# Reshaping a minibinder against an archaeal integrase

The target is a site-specific integrase, or possibly one domain of it, from a Marine Group I thaumarchaeote. Its binding site is a mostly helical surface where hydrophobic side chains lie among lysines and arginines.

Target sequence: MGKNTMNTGFSDEDWLNKLERKSNSSRTRTVAKTSLKTFDLFCQNQGLSREEVIKQYHIWYNPKPNPDELVRPDMESICLSLDRFVDFMTKEHEIDGQLIKKKSFKPIVVYFGFVKSYLRICHKIKISIDDIKDFVTFPTQRKKAR

Starting minibinder, 65 residues: MSDDDEFSEDLQEFYNRVRREHYPRFQRAYDEFMEAIGGHPSPSDRQELRRILLYLYLEAQDKEV

Backbone model:
């Protein structure tokens, strides 16, 4: 049931179908779909659509040429936005009257990984593990009560 | 809420499958880390191991998708 205006690019359904075919797993498709929904909630919490957030990622990824110097993608800005996505998932939110529960380590890592894949496959934005190491902080362990 | 329950089962299956399909790499990283620290992980050692396995997991997940 995709979108009726998307005849110019790679759609969510195209990505989800590719994932299901490669993995032979509808469960993989379901988790990937939830990952995108979670990212949409993060964007919505900022008052933005997914498309608006990704447009900003494109601006950082493809800086305008500067005749006085060579420029390169601003991977720090992209990754700091994704660090805020990780932080969003660690906390409880109320969005449109719906309670969005905080997530533990495993869901956060899996959903992050699918968003990373989505950006690479659907938007040609490749984020290296080294960039993630530098700029994204994942929860590693719950703190014990004192 | 019911969606969280269903996705939790699917999420657990996916997570476990990725780790299973890449088990030799995860086991090797664990063994190398434990040897490097002398086999007696402190709380900070366990956090570092989790980070090492996290980055391995992200690489493995990318290969599965």
């Amino acid at each position: 049931m995709g979108k009726n205006t998307m005849n110019t690019g790679f759609s969510d359904e195209d990505w989800l179908n590719k994932l299901e075919r490669k993995s032979n797993s509808s469960r993989t498709r379901t988790v990937a779909k939830t990952s995108l929904k979670t990212f949409d909630l993060f964007c919505q919490n900022q008052g933005l659509s997914r498309e608006e957030v990704i447009k900003q990622y494109h601006i950082w990824y493809n800086p305008k040429p500067n005749p006085d110097e060579l420029v390169r993608p601003d991977m720090e800005s992209i990754c700091l936005s994704l660090d805020r996505f990780v932080d969003f998932m660690t906390k409880e939110h109320e969005i449109d009257g719906q309670l969005i529960k905080k997530k533990s380590f495993k869901p956060i890592v899996v959903y992050f990984g699918f968003v990373k894949s989505y950006l690479r496959i659907c938007h040609k934005i490749k984020i290296s593990i080294d960039d993630i190491k530098d700029f994204v902080t994942f929860p590693t362990q719950r703190k014990k009560a004192r | 809420m019911s969606d969280d329950d269903e996705f939790s089962e699917d999420l657990q299956e996916f997570y476990n499958r990725v780790r299973r399909e890449h088990y030799p790499r995860f086991q090797r990283a664990y063994d190398e880390f434990m040897e490097a620290i002398g086999g007696h992980p402190s709380p900070s050692d366990r956090q570092e191991l989790r980070r090492i396995l996290l980055y391995l997991y992200l690489e493995a997940q990318d290969k599965e998708v």

The binder's first helix runs past target Arg27, Lys106 and Val110, while its second lies across Phe105, Val109 and Phe138. Every structure and binding effect here is inferred by computation, not observed in an experiment. Each variant is made from the best design so far, called the parent.

## Variant 1

We begin with Glu13→Gln, Phe14→Leu, Gln47→Tyr and Tyr57→Trp. Binder Phe14 rests on target Thr28, Val110 and Phe114, and Tyr57 on Val109 and Val110, while Glu13 and Gln47 only graze the target. If these changes are introduced, binding is predicted to weaken greatly.

The variant cannot be placed reliably, so there are no new contacts to read. Resizing two central aromatics may spoil the fit, but no single change can be blamed.

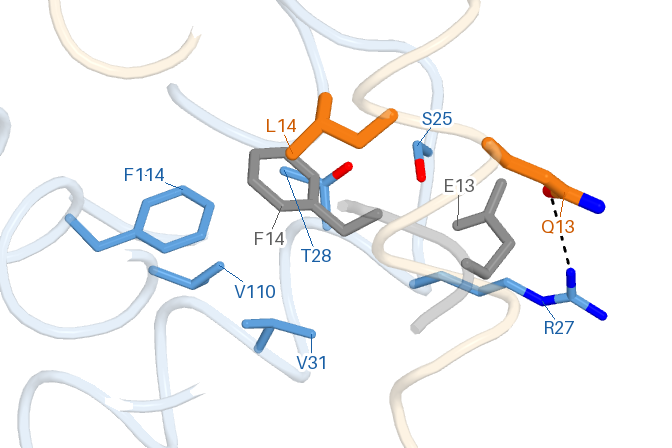
Phe14→Leu and Glu13→Gln, with old side chains gray, new ones orange, and target residues, including Arg27, Val110 and Phe114, blue. In every panel, a dashed line is a polar contact in that particular model; the text goes by what most predictions agree on, which may be fewer bonds.

## Variant 2

This variant pairs Glu13→Tyr with Gln61→Val. Binder Glu13 brushes target Ser25 and Arg27; Gln61 lies against target Gly113 and hydrogen-bonds to the Val110 backbone. What the pair produces is much weaker predicted binding.

The binder shifts, with Tyr13 settling on target Lys106 and Val110 and binder Asp10 losing its salt bridge to Arg27. Val61 hardly reaches Gly113. Both the displacement and the shorter side chain could contribute.

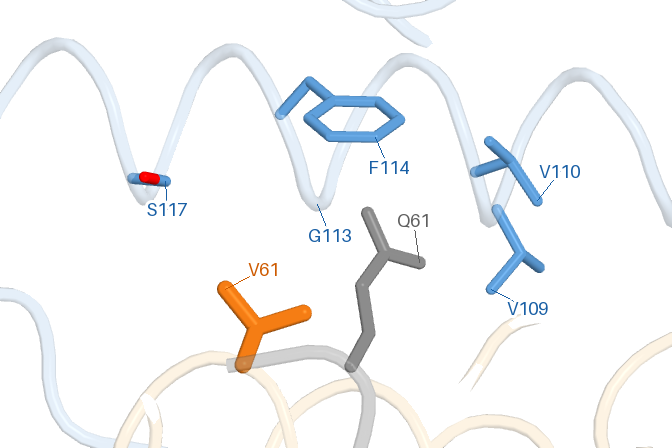
Gln61→Val near target Val110, Gly113 and Ser117.

## Variant 3

Glu13→Tyr returns, again replacing the glutamate near target Arg27, now with Met1→Ile at the binder's unengaged N terminus. Relative to the parent, the modelled interaction is weaker.

Tyr13 again finds target Lys106 and Val110, and the binder moves, its Asp10 trading Arg27 for Lys106. The repeated shift suggests that tyrosine draws the first helix out of position. The milder loss here hints that Val61 carried a cost of its own.

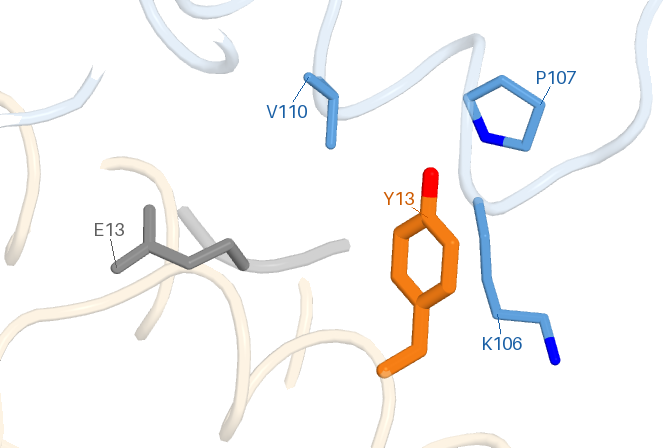
Glu13→Tyr near target Lys106, Pro107 and Val110, with the old binder overlaid on the new pose.

## Variant 4

Next come Phe7→Met and Gln61→Met. Binder Phe7, in the N-terminal loop, leans on target Thr30 and Thr34, and Gln61 sits over Gly113, bonded to the target backbone. With both methionines introduced, binding is expected to improve.

Met7 now lies against target Lys106 and Pro107, and Met61 covers Gly113 and Phe114. Binder Glu9 gains a salt bridge to Arg27, although Gln12 lets go of Lys106. A flexible nonpolar chain plausibly suits the space above a glycine well enough to offset the lost hydrogen bond, but neither change is tested alone. This variant becomes the parent.

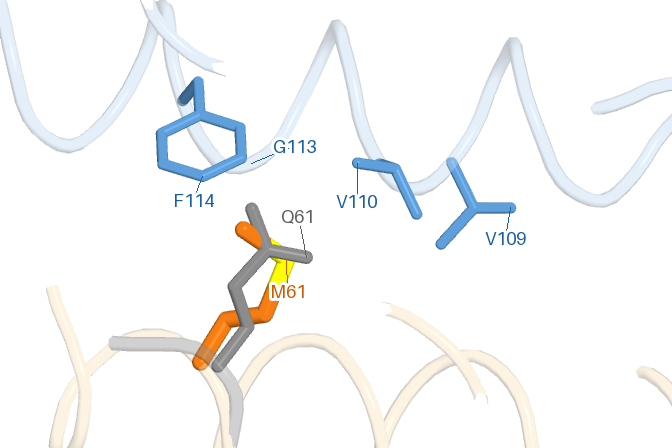
Gln61→Met beside target Val110, Gly113 and Phe114.

## Variant 5

Here the changes are Asp3→Tyr, Asp4→Tyr, Asp10→Val and Tyr15→Gln. Binder Asp3 has no stable partner, Asp4 and Asp10 pair with target Lys102 and Arg27 respectively, and Tyr15 covers Lys106 and Val110. What this set produces is a large drop in predicted affinity.

The binder is displaced, and none of the new side chains holds a contact. Stripping acids from beside a basic surface while removing an aromatic probably costs both attraction and packing.

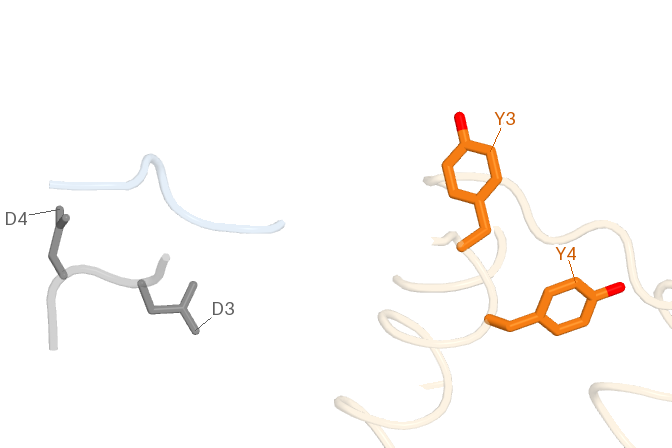
Asp4→Tyr and Asp3→Tyr, with the old binder overlaid on the new pose and no target residue near enough to draw.

## Variant 6

Asp5→Trp, Tyr15→Leu, Glu59→Leu and Asp62→Glu come together. In that order, the original residues hydrogen-bond to target Ser104, cover Lys106 and Val110, touch Ile129, and form a salt bridge with Lys116. Compared with the parent, the computed interaction is far weaker.

No dependable arrangement of the complex emerges. Every change disturbs an existing contact, so the cause remains unresolved.

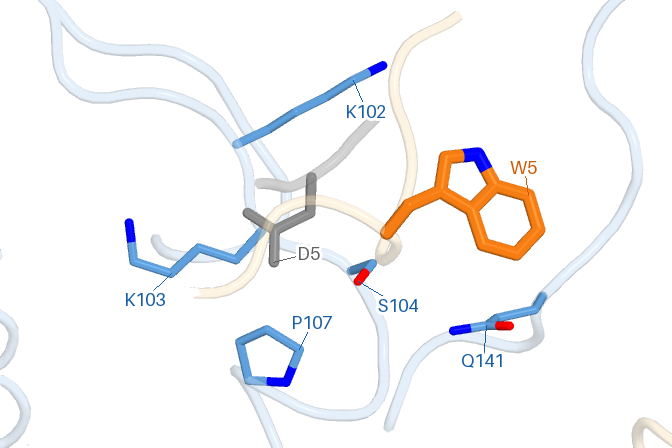
Asp5→Trp near target Lys102, Ser104 and Gln141, with the variant overlaid on the parent's pose.

## Variant 7

Asp5→Ser alters the partner of target Ser104, and Glu64→Arg a second-helix residue that just reaches target Lys22. If both are made, binding is predicted to weaken.

Ser5 keeps no lasting contact, Arg64 makes a backbone hydrogen bond to Lys22, and binder Leu58 comes off Val109. Both changes remove negative charge, which may matter against this basic site.

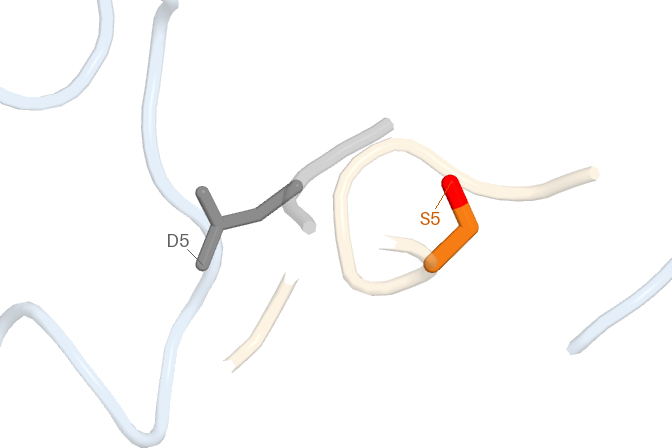
Asp5→Ser, with the old binder overlaid on the new pose and no target residue within drawing distance.

## Variant 8

Met61→Trp and Val65→Gln alter the binder's C-terminal end. Met61 covers target Gly113 and Phe114, and Val65 nestles against Leu19, Phe114 and Ser117. What results is much weaker modelled binding.

Trp61 keeps those neighbours and hydrogen-bonds to the Gly113 backbone. Gln65 bonds to target Lys22 and Ser117 but leaves Leu19 and Phe114, and binder Glu9 loses its salt bridge. The added hydrogen bonds apparently do not repay the lost nonpolar contact, and the indole's bulk may also unsettle the fit.

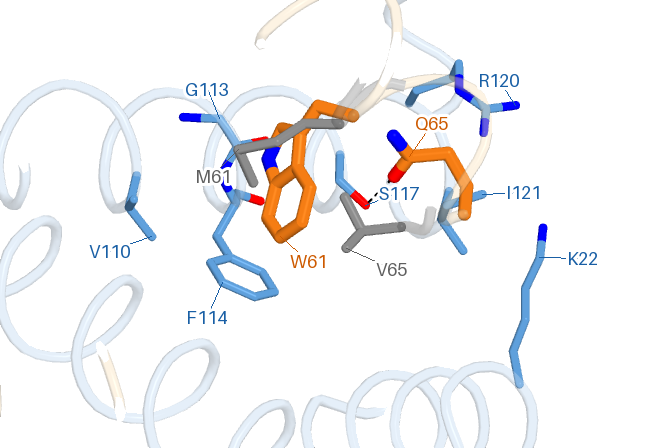
Val65→Gln and Met61→Trp beside target Lys22, Gly113, Phe114 and Ser117.

## Variant 9

Now take Tyr15→Trp, Leu54→Ala, Tyr55→Leu and Val65→Ile. Binder Tyr15 meets target Lys106 and Val110; Leu54 meets Phe105, Val109 and Phe138; Tyr55 meets Ile129 and Lys133; and Val65 meets Leu19, Phe114 and Ser117. Relative to the parent, the predicted interaction is stronger.

Trp15 extends its reach to target Phe105 and Val109, while Ala54 gives up Val109, so the larger and smaller side chains may complement each other. Leu55 adds target Ile132, as does binder Leu58, and Ile65 preserves the valine's packing. Broader hydrophobic coverage is the likely explanation, though the credit cannot be divided. All four changes carry forward into the new parent.

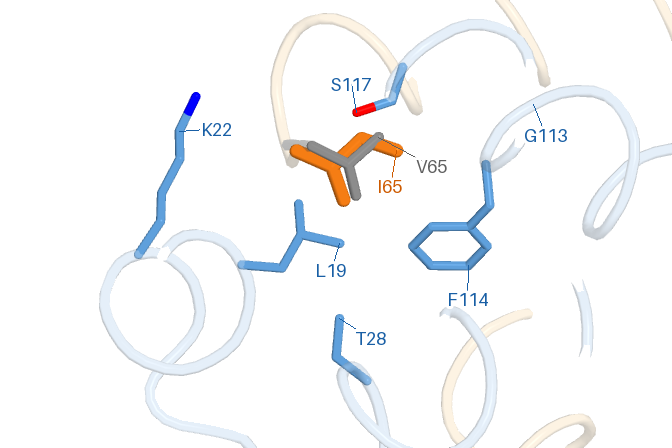
Val65→Ile beside target Leu19, Phe114 and Ser117.

## Variant 10

This variant carries Met1→Tyr, Asp10→Gln, Leu53→Trp and Ile65→Asp. Binder Met1 is unengaged, Asp10 pairs with target Arg27, Leu53 touches Phe105, and Ile65 sits by Leu19 and Phe114. If these go in, binding is expected to fall sharply.

Gln10 stays by Arg27 without the salt bridge, and neither Tyr1 nor Trp53 holds a contact. Asp65 pairs with target Arg120 but abandons the hydrophobic patch. As with Gln65, polar contacts seem a poor substitute for packing there.

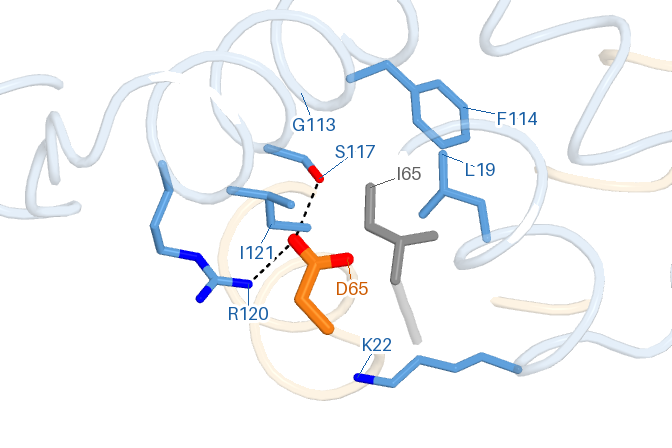
Ile65→Asp among target Leu19, Lys22, Phe114 and Arg120.

## Variant 11

Asp5→Tyr replaces a loop residue now paired with target Lys143, and Lys63→Arg one that skims target Lys22. What they produce is essentially unaltered predicted binding.

Tyr5 has no stable partner, and Arg63 remains marginal. The Lys143 salt bridge looks dispensable, perhaps because the loop is mobile. The parent is kept.

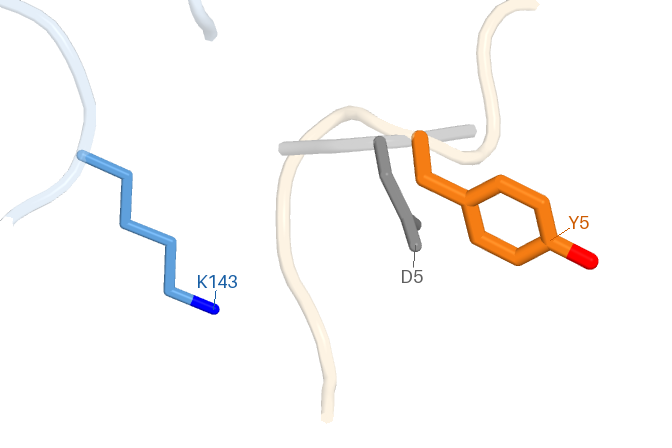
Asp5→Tyr near target Lys143.

## Variant 12

Gln12→Arg and Gln27→Lys affect first-helix positions with no persistent target contact in the parent. The computed interaction comes out neither appreciably stronger nor weaker.

Neither new side chain engages the target, which probably explains why the added positive charge is tolerated. The changes are not retained.

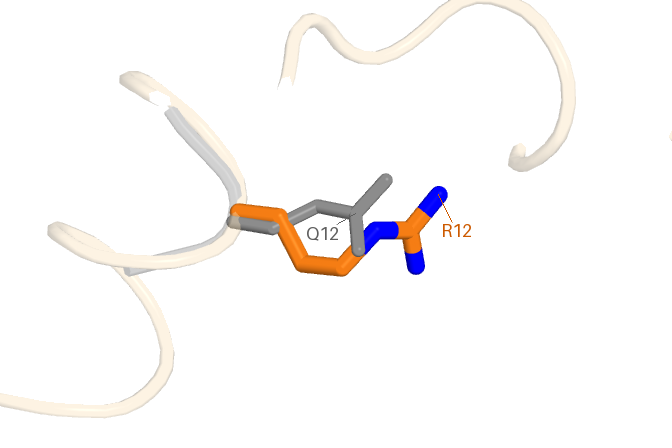
Gln12→Arg, with no target residue close enough to show.

## Variant 13

Here we have Asp4→His, Glu13→Arg, Arg17→Lys and Ala54→His. Binder Asp4 touches target Ser104, Glu13 lies along Arg27, Arg17 hydrogen-bonds to Ser25 and Thr28, and Ala54 meets Phe105 and Phe138. If all four are introduced, predicted binding weakens.

Arg13 puts positive charge beside target Arg27, binder Glu9 loses its bridge to that residue, and Lys17 does not reproduce the arginine's hydrogen bonds. His4 reaches target Lys102 and His54 adds Val109, but disruption of the polar network plausibly outweighs these contacts.

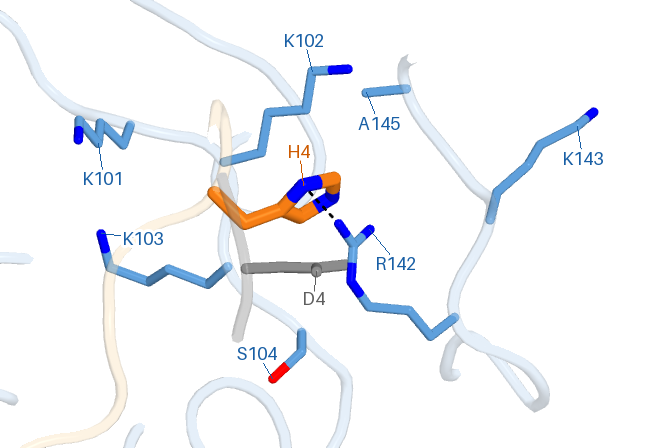
Asp4→His near target Lys101, Lys102 and Ser104.

## Variant 14

Met1→Asp changes the free N terminus, and Leu55→Gln a residue lying against target Ile129, Ile132 and Lys133. What the pair yields is about the same modelled affinity.

Asp1 stays unengaged, while Gln55 loses Ile132 but keeps the other neighbours. Its methylenes may supply enough packing, so leucine does not appear essential here. The parent stands.

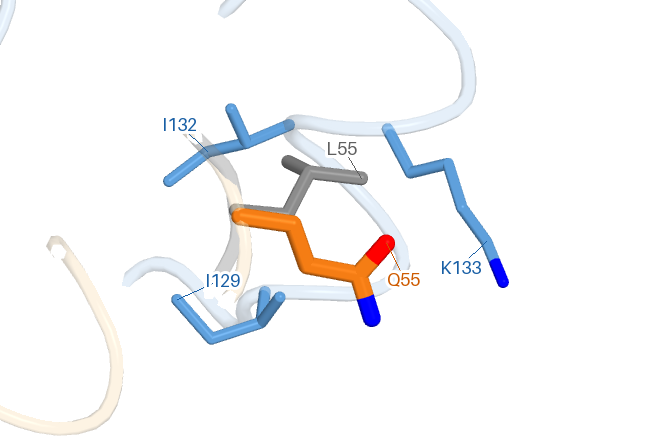
Leu55→Gln beside target Ile129, Ile132 and Lys133.

## Variant 15

Leu11→Arg, Tyr57→Trp, Leu58→Trp and Met61→Leu all lie in the middle of the interface. Binder Leu11 sits among target Val31, Pro107, Val110 and Tyr111, and Leu58 among Val109, Phe112, Ile132 and Phe138; Tyr57 and Met61 both touch Val110. Relative to the parent, the predicted interaction is far weaker.

The binder's position is too uncertain to assign contacts. A charge in nonpolar surroundings and crowding by the indoles are both plausible causes. Tyr57→Trp also appeared in variant 1, with the same result, but is not isolated in either.

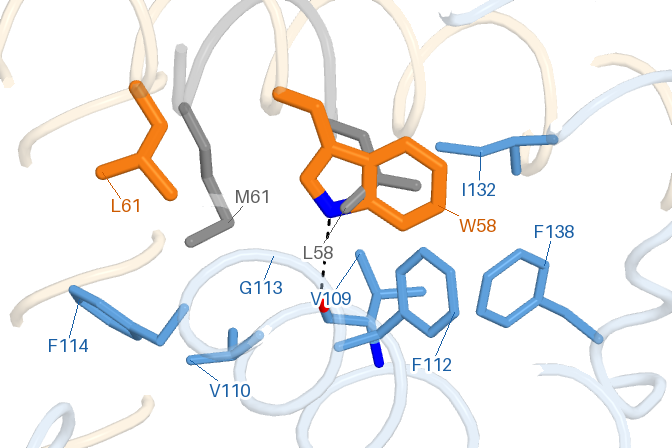
Leu58→Trp and Met61→Leu with target Val109, Phe112, Phe114 and Phe138.

## Variant 16

In Asp3→Pro and Arg50→Gln, the aspartate only brushes target Lys101 and Lys102, while the arginine lies along Phe105, Thr140 and Gln141. If both changes are made, binding is expected to stay about the same.

Pro3 remains peripheral and Gln50 keeps the same neighbours, suggesting that this contact does not depend on charge. Neither change is carried forward.

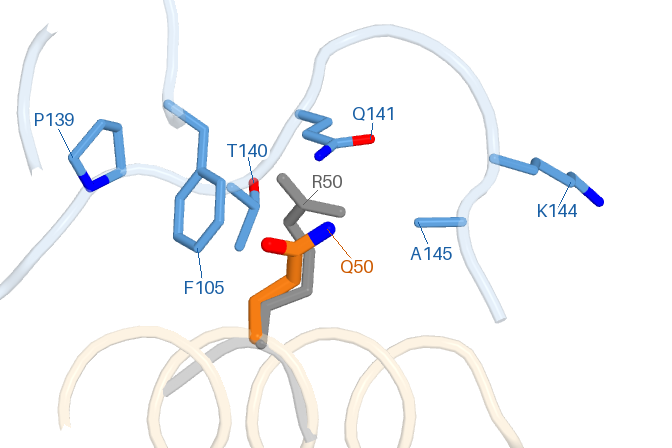
Arg50→Gln beside target Phe105, Thr140 and Gln141.

## Variant 17

Gln47→Ala and Arg51→Gln sit on the second helix, where Gln47 touches target Thr140 and Arg51 hydrogen-bonds to the Lys133 backbone. What they produce is little change in predicted binding.

Ala47 scarcely reaches Thr140, while Gln51 rests against target Phe138 and bonds to its backbone. One backbone partner may simply substitute for another, and the parent stays.

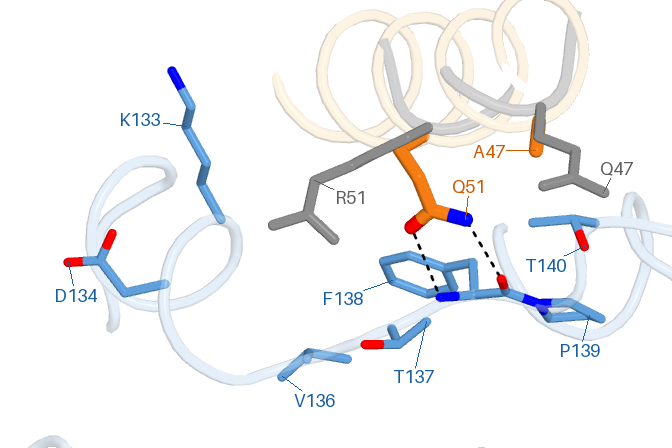
Arg51→Gln and Gln47→Ala near target Lys133, Phe138 and Thr140.

## The resulting design and what the target wants

The best design is variant 9, which carries Phe7→Met, Tyr15→Trp, Leu54→Ala, Tyr55→Leu, Gln61→Met and Val65→Ile. Its interface is confidently modelled, and it is predicted to bind more tightly than the starting design.

Final sequence: MSDDDEMSEDLQEFWNRVRREHYPRFQRAYDEFMEAIGGHPSPSDRQELRRILALLYLEAMDKEI

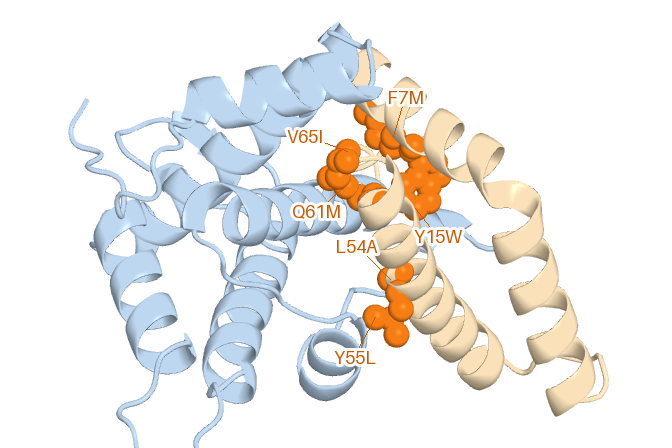
The whole final complex, with the target pale blue, the binder pale orange, and side chains that differ from the start as orange spheres.

The predictions favor well-fitted hydrophobic coverage of the target helix from Phe105 to Phe114 and its neighbours. The binder supplies this with aromatics at 14, 15 and 57, leucines at 11 and 58, flexible methionines at 7 and 61, and a branched aliphatic residue at 65. A small residue at 54 works alongside tryptophan at 15. At the rim, they favor binder acids at 9 and 10 facing target Arg27, and arginine at 17 for target Ser25 and Thr28. Binder positions 12, 27, 47, 50, 51, 55 and 63 accept the substitutions tried with little predicted effect.

Because the changes came in groups, the cautions are inferences. The predictions argue against polar residues at binder position 65, tyrosine or arginine at 13, loss of the acid at 10, smaller nonaromatic residues at 14 or 15, and charge or extra bulk in the core formed by 11, 57, 58 and 61. They favor keeping that core intact over gaining a hydrogen bond or salt bridge at its expense.